Antibody Fv design against a single-stranded DNA-binding protein

The target is a single-stranded DNA-binding protein: MKITITSQHVNEKHWEKQGRSGIIRTQEASAETPKFRQTVRLDLGKEPPYENGVYEYNLEDNVAVNRYGDFELPRKPTLVRVDKPAQGVQQPPKAA

The starting Fv, numbered sequentially along each chain: VH: QVQLVQSGAEVKKPGSSVKVSCKASGYDFTEYDIHWVRQAPGQGLEWIGWIDPFYDDFEYNEKFKGKATITADESTNTAYMELSSLRSEDTAVYYCARDSLLYAFAYWGQGTLVTVSS VL: DIQMTQSPSTLSASVGDRVTITCRSSQSYSYSNGYVVIEWYQQKPGKAPKLLIYKVSNLQSGVPARFSGSGSGTEFTLTISSLQPDDFATYYCFQEYDKVYTFGQGTKVEVK

A model of the two together, with the target as the first chain:
Amino acid sequence: MKITITSQHVNEKHWEKQGRSGIIRTQEASAETPKFRQTVRLDLGKEPPYENGVYEYNLEDNVAVNRYGDFELPRKPTLVRVDKPAQGVQQPPKAA
Amino acid sequence: QVQLVQSGAEVKKPGSSVKVSCKASGYDFTEYDIHWVRQAPGQGLEWIGWIDPFYDDFEYNEKFKGKATITADESTNTAYMELSSLRSEDTAVYYCARDSLLYAFAYWGQGTLVTVSS
Amino acid sequence: DIQMTQSPSTLSASVGDRVTITCRSSQSYSYSNGYVVIEWYQQKPGKAPKLLIYKVSNLQSGVPARFSGSGSGTEFTLTISSLQPDDFATYYCFQEYDKVYTFGQGTKVEVK
């Protein structure tokens, strides 16, 4: 799946729970397959936005099966930049 | 090489508070929840609550709402649990534990003994 | 809330014995696909608990094959086929459902 990022804008959504508060930070991207092209939101946590560019999202590199037997995608996707010479994975590996 | 290293034993007076730390290493701190589990002397394990460092989301066992406050500091890869208004029945070993994709408590800290005495 | 009851609370056994520990939940807690989050932990004095079994019957890596888990519905068992000296410890069952986390009260396995 191709991910295209064209903006450094960070969307912030405030939440409040039991007298505490926080911010969900997201970045818009375009996700494209042969069947669709849609705007998606990338969860940033507390990290800076992804650089503008074109990335590959490999489903088998990202999908897992959780303890409930559900397919689960990670909150931080593994994106590989493809509009420049090969670069490192932006997400650190999970501990075994 | 996942490690959870907890702060040292504490001796506290009734009515005071204590803050136990749990420093995580060997993984991306924001990918997994940190849980806190209590074990009173000669007693079983009790789940206290969890913190999600990615969203700063949290939940508590109803028994510990108002007693425990669980927080995380991503800049130091450290989770904290603060116990307020300490009483003698709060004397216990407190464990932090990390979940995983497959199991609830994959990795455990060494435990922190909190003793509350007059 | 999930209630978990272990039996027996204390078990005296000799090396080589077959040991069975039972855990009963207050009701049947399964996800829509039939998955049940039942785990078994071992704890020795002065040490943190150690995971033995996850998802009812799956043996954790590095755990000896003499340990096994079984059960369904409201009743689950941990079995040690031939007790070894390293197996004298306290054992806890655990259940998670809908982000509620509950341990059984524990079973102490001690030398006879």

All structures and outcomes here are computed predictions, not measurements.

Trial 1. The swaps are VH D56→N/VL Y31→E. D56 forms a salt bridge with target K46, and Y31 rests against target Y68. According to the structural model, the pair decreases binding, so the parent sequence stands. N56 lies against target W15 instead, and E31 finds no steady partner. Giving up the charge pair, the ring contact or both may be the cost.

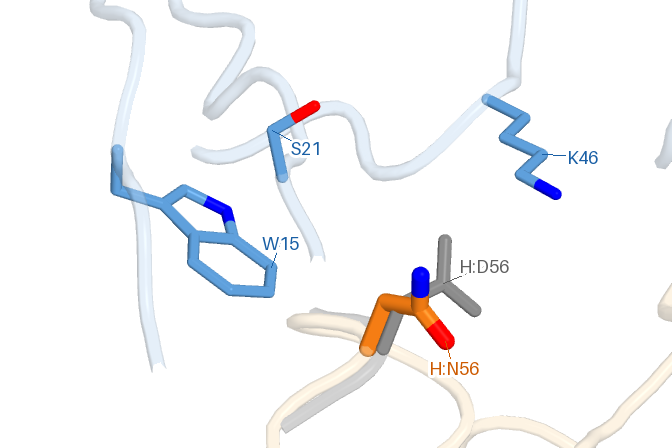
VH D56→N near target W15, S21 and K46, with the old side chain gray, the new one orange and target residues blue. Here and below, any dashes link polar atoms that lie close in one sampled model; the description keeps to bonds found in a majority of the models.

Trial 2. In VH Y55→V/D56→W, the outgoing tyrosine contacts target I24 and hydrogen-bonds to target D43, while D56 pairs with target K46. The takeaway is that predicted binding deteriorates sharply, and the swaps are dropped. The variant has no reliable pose to inspect, though it again removes the acid facing K46.

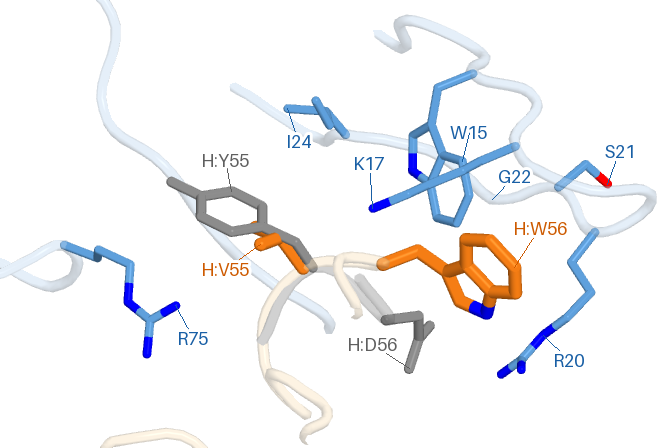
VH Y55→V/D56→W, overlaid on the parent's pose near target W15, K17, R20 and R75.

Trial 3. Next is VH D52→N/VL Y31→T. D52 is salt-bridged to target R75, and Y31 touches target Y68. Relative to the parent sequence, this variant is predicted to bind better, and it becomes the new parent. N52 hydrogen-bonds to R75, VH E31 newly engages target P74 and R75, and VL T31 has no steady contact. A neutral amide may suit R75 when other acids are already nearby.

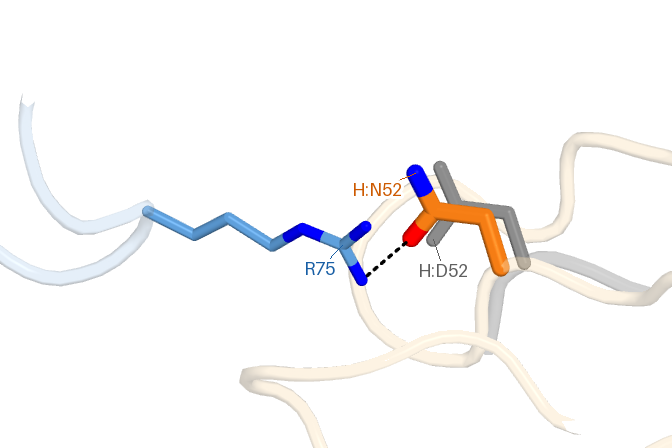
VH D52→N beside target R75.

Trial 4. The swaps are VH Y55→R/L102→S. Y55 hydrogen-bonds to target D43, and L102 grazes target V65 and R67. This binder is predicted to bind more weakly than the parent sequence and is set aside. R55 makes a salt bridge with D43, and S102 only brushes R67. VH T30, however, loses its hydrogen bonds to target R75 and K76, which may outweigh the new charge pair.

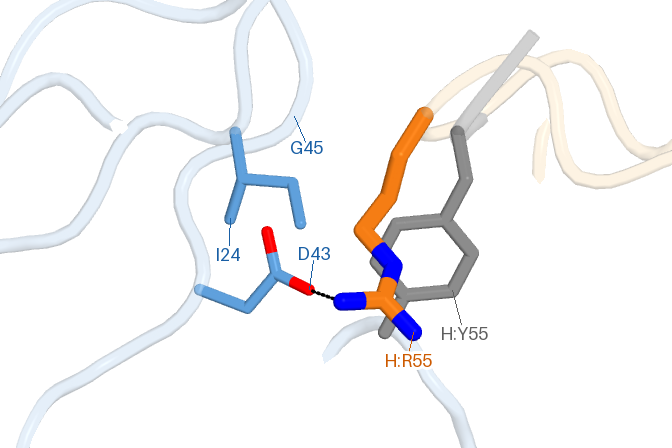
VH Y55→R with target I24, D43 and G45.

Trial 5. VH E31→D/N52→K alters neighbors of target R75. E31 lies against target P74 and R75 and bonds to the backbone there, while N52 hydrogen-bonds to R75. The variant is predicted to be affinity-lowering and is not kept. The shorter D31 hardly reaches the target, and K52 puts a positive charge beside the arginine. Lost reach and repulsion are both plausible causes.

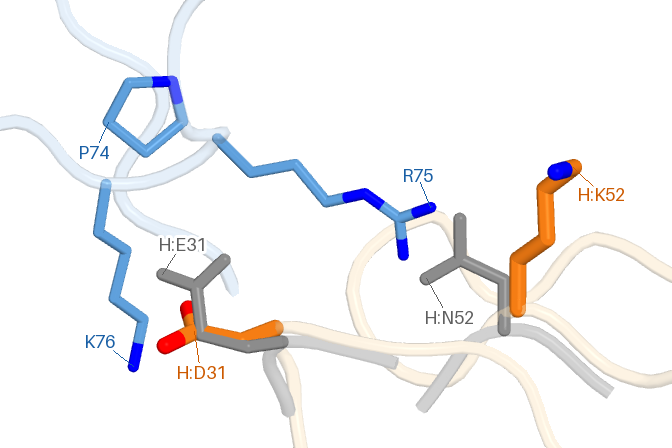
VH E31→D/N52→K with target P74, R75 and K76.

Trial 6. In VH D33→N/F54→W, D33 starts out salt-bridged to target R75, and F54 sits against target D43, L44, G45, R75 and K76. The predicted effect on binding is favorable, and both swaps join the parent sequence. N33 hydrogen-bonds to R75. W54 keeps the old ring's contacts and adds a hydrogen bond to D43, which phenylalanine's side chain cannot make. These changes apparently offset the loss of the VH D28 and T30 bonds to K76.

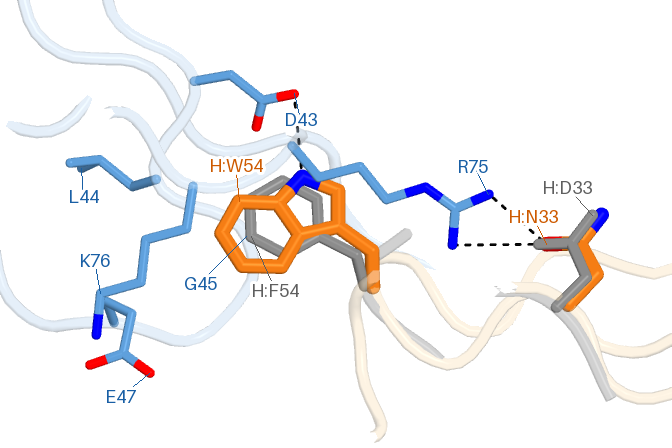
VH D33→N/F54→W with target D43, L44, G45, E47, R75 and K76.

Trial 7. The swaps are VH I51→Q/L101→E. I51 skims target R20. L101, in CDR-H3, contacts target N66 and E72 and shares a backbone hydrogen bond with target R67. According to the model, binding decreases greatly, so the parent sequence stays. Q51 settles against R20, but E101 barely reaches the target and the backbone bond is gone. A carboxylate probably fits poorly so close to E72.

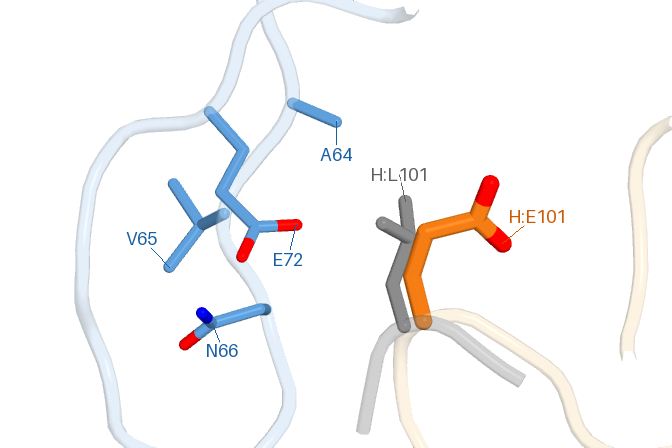
VH L101→E with target A64, V65, N66 and E72.

Trial 8. In VH Y32→M/S100→Y, the outgoing Y32 lightly touches target R75, and S100 makes a backbone hydrogen bond to target R67. The takeaway is a steep predicted fall in binding, and neither swap is kept. The model cannot place this variant with confidence. Crowding at position 100 or loss of loop support from Y32 is possible, but there are no contacts to check.

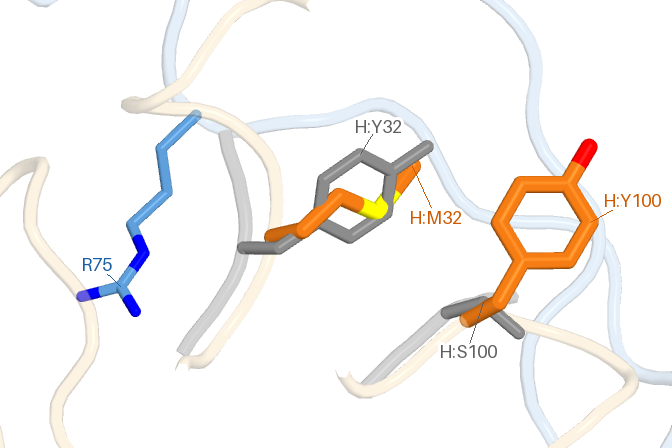
VH Y32→M/S100→Y, with target R75 drawn.

Trial 9. Next is VH E31→S/W54→F. E31 engages target P74 and R75, and W54 covers the target D43–G45 stretch and hydrogen-bonds to D43. The variant is predicted to bind far worse than the parent sequence, which is retained. S31 has no steady contact, and F54 lacks the D43 bond. VH T30, N33 and N52 also lose their bonds to R75, suggesting that the contacts around this arginine depend on one another.

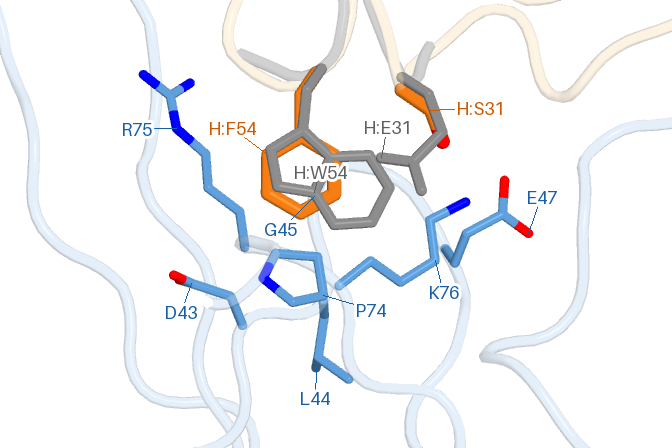
VH E31→S/W54→F with target D43, L44, G45, P74, R75 and K76.

Trial 10. The swaps are VH N52→D/S100→Q. N52 hydrogen-bonds to target R75, and the S100 backbone bonds to target R67. This binder is expected to bind much more weakly than the parent sequence and is discarded. D52 regains its salt bridge, but VH N33 lets go of R75. Q100 leans on R67 without the backbone bond. As in trial 3, the design with the amide at 52 ranks higher, though the bulkier residue at 100 could also be responsible.

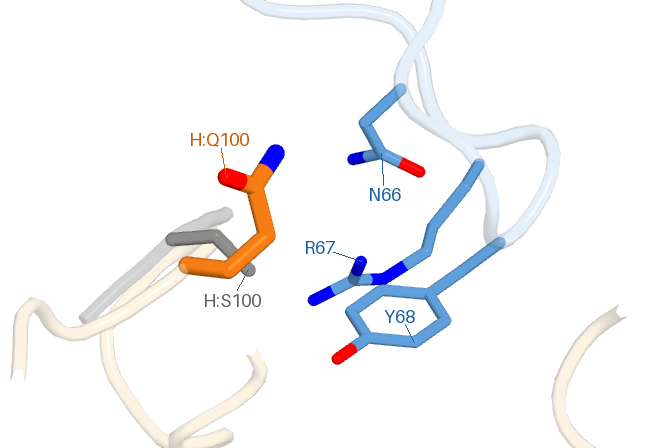
VH S100→Q with target N66, R67 and Y68, the parent laid onto the variant's pose.

Trial 11. In VH L101→I/VL T31→R, L101 contacts target N66 and E72 and bonds to the target R67 backbone, while T31 has no steady partner. The variant is predicted to be affinity-enhancing and becomes the parent sequence. I101 preserves the leucine's contacts. R31 lies against target Y68, hydrogen-bonds to its backbone and forms a salt bridge with target D70. The arginine's reach and charge are the likelier source of the gain, although it is not tested alone.

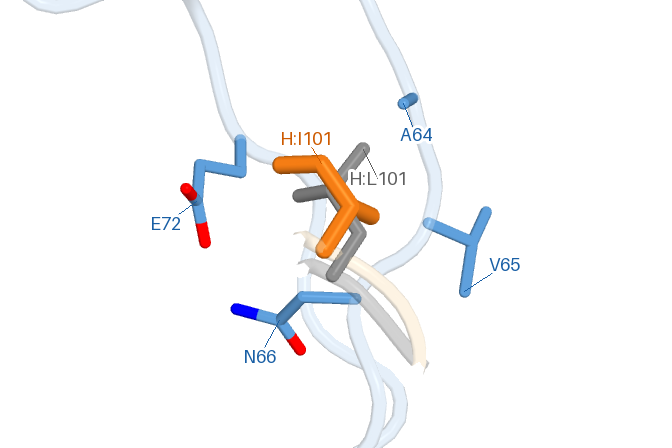
VH L101→I with target A64, V65, N66 and E72.

Trial 12. The swaps are VH W54→F/VL R31→Y. W54 hydrogen-bonds to target D43 and now also touches target E47, while R31 engages target Y68 and D70. The predicted effect on binding is strongly unfavorable, leaving the parent sequence unchanged. Both new rings still lie against the target, but the bonds to D43, D70 and the Y68 backbone vanish, as does the E47 contact. Packing alone seems a poor substitute.

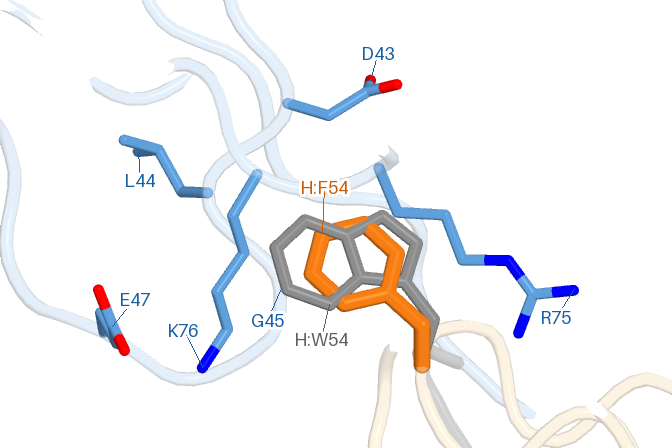
VH W54→F with target D43, L44, G45, E47, R75 and K76.

Trial 13. In VH Y32→T/VL N33→L, Y32 only grazes target R75, and N33 hydrogen-bonds to the target Y68 backbone. According to the model, binding decreases greatly, and the swaps are dropped. No dependable pose emerges. Leucine cannot make the asparagine's side-chain bond, and the same loss of pose in trial 8 hints that Y32 matters more than its light contact suggests.

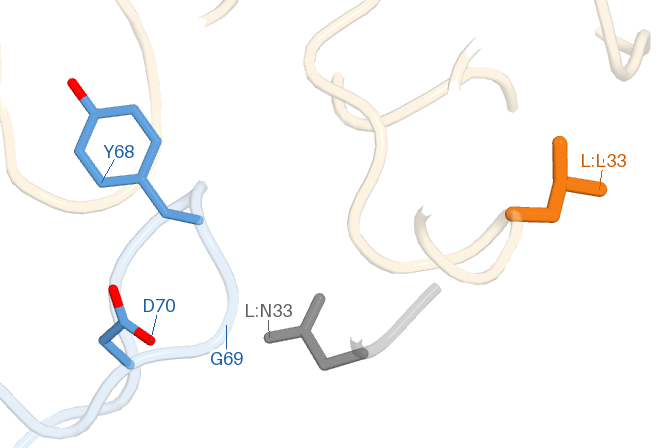
VL N33→L, overlaid on the parent's pose near target Y68, G69 and D70.

Trial 14. Next is VH Y55→S/VL S30→T. Y55 rests on target D43, and S30 has no steady contact. The takeaway is that predicted binding improves, so both swaps enter the parent sequence. S55 just brushes target W15, and VL T30 stays free. VH P53 gains a backbone hydrogen bond to target K46, while VL R31 loses its bonds to target Y68 and D70. The small serine may let CDR-H2 settle differently, but the contacts do not fully explain the gain.

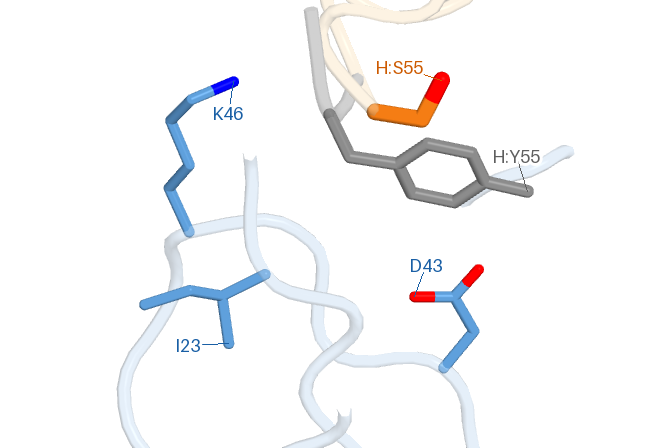
VH Y55→S with target I23, D43 and K46.

Trial 15. The swaps are VH I101→Q/VL R31→Y. I101 contacts target A64 and N66 and bonds to the target R67 backbone, while R31 lies against target Y68. Relative to the parent sequence, the variant is expected to bind far worse, and it is not kept. Q101 holds the backbone bond but loses the side-chain packing, and Y31 still meets Y68. Together with trial 7, this suggests that position 101 prefers a hydrophobic residue, though the VL swap may contribute.

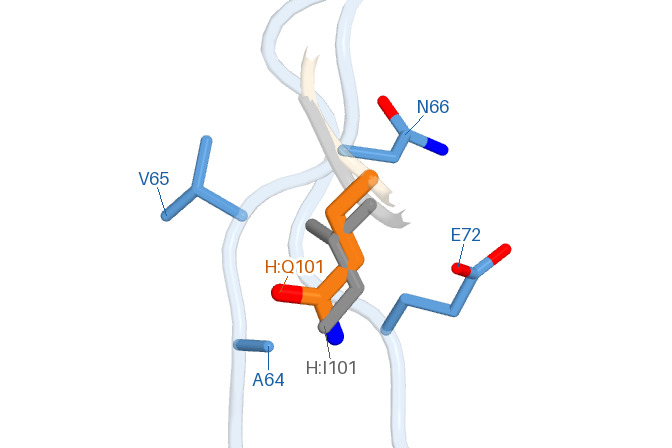
VH I101→Q with target A64, V65, N66 and E72.

The best design comes from trial 14 and is predicted to bind far better than the start, with a confidently modelled interface. It carries VH D33→N/D52→N/F54→W/Y55→S/L101→I and VL S30→T/Y31→R.

Its sequence is: VH: QVQLVQSGAEVKKPGSSVKVSCKASGYDFTEYNIHWVRQAPGQGLEWIGWINPWSDDFEYNEKFKGKATITADESTNTAYMELSSLRSEDTAVYYCARDSILYAFAYWGQGTLVTVSS VL: DIQMTQSPSTLSASVGDRVTITCRSSQSYTRSNGYVVIEWYQQKPGKAPKLLIYKVSNLQSGVPARFSGSGSGTEFTLTISSLQPDDFATYYCFQEYDKVYTFGQGTKVEVK

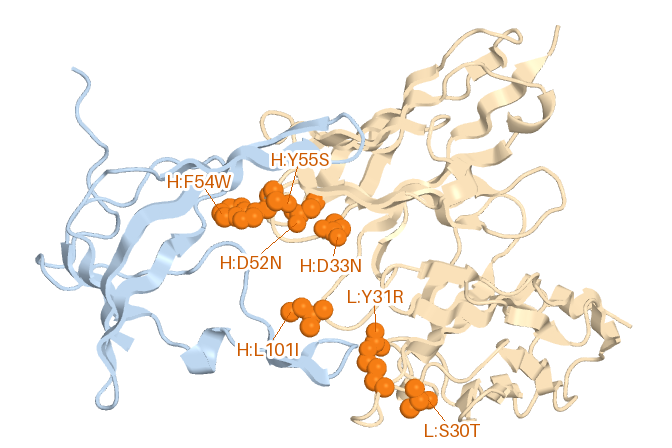
The final complex, with the target pale blue, the binder pale orange and side chains that differ from the start as orange spheres.

What does this target want? Every trial pairs its swaps, so each preference is an inference. Around target R75, the predictions favor neutral amides at VH 33 and 52, the long glutamate at VH 31 and tryptophan at VH 54, which also bonds to target D43. Acids at VH 56 and 74 meet target K46, and those at VH 57 and 59 meet target K17. VH F58, never varied, lies against target W15, K17, Q18 and R20. VH 55 can be as small as serine.

Along target A64–G69, the predictions favor a small serine at VH 100 and a branched hydrophobic residue at VH 101, both bonding to target R67 through their backbones. Arginine at VL 31 and asparagine at VL 33 suit target Y68, alongside the unvaried VL Y35, V37 and E96.

The predictions argue against a charge of either sign at VH 52, shorter residues at VH 31, bulk at VH 100 and polar residues at VH 101. They also disfavor replacing VH Y32 or D56, or returning to phenylalanine at VH 54 or tyrosine at VL 31.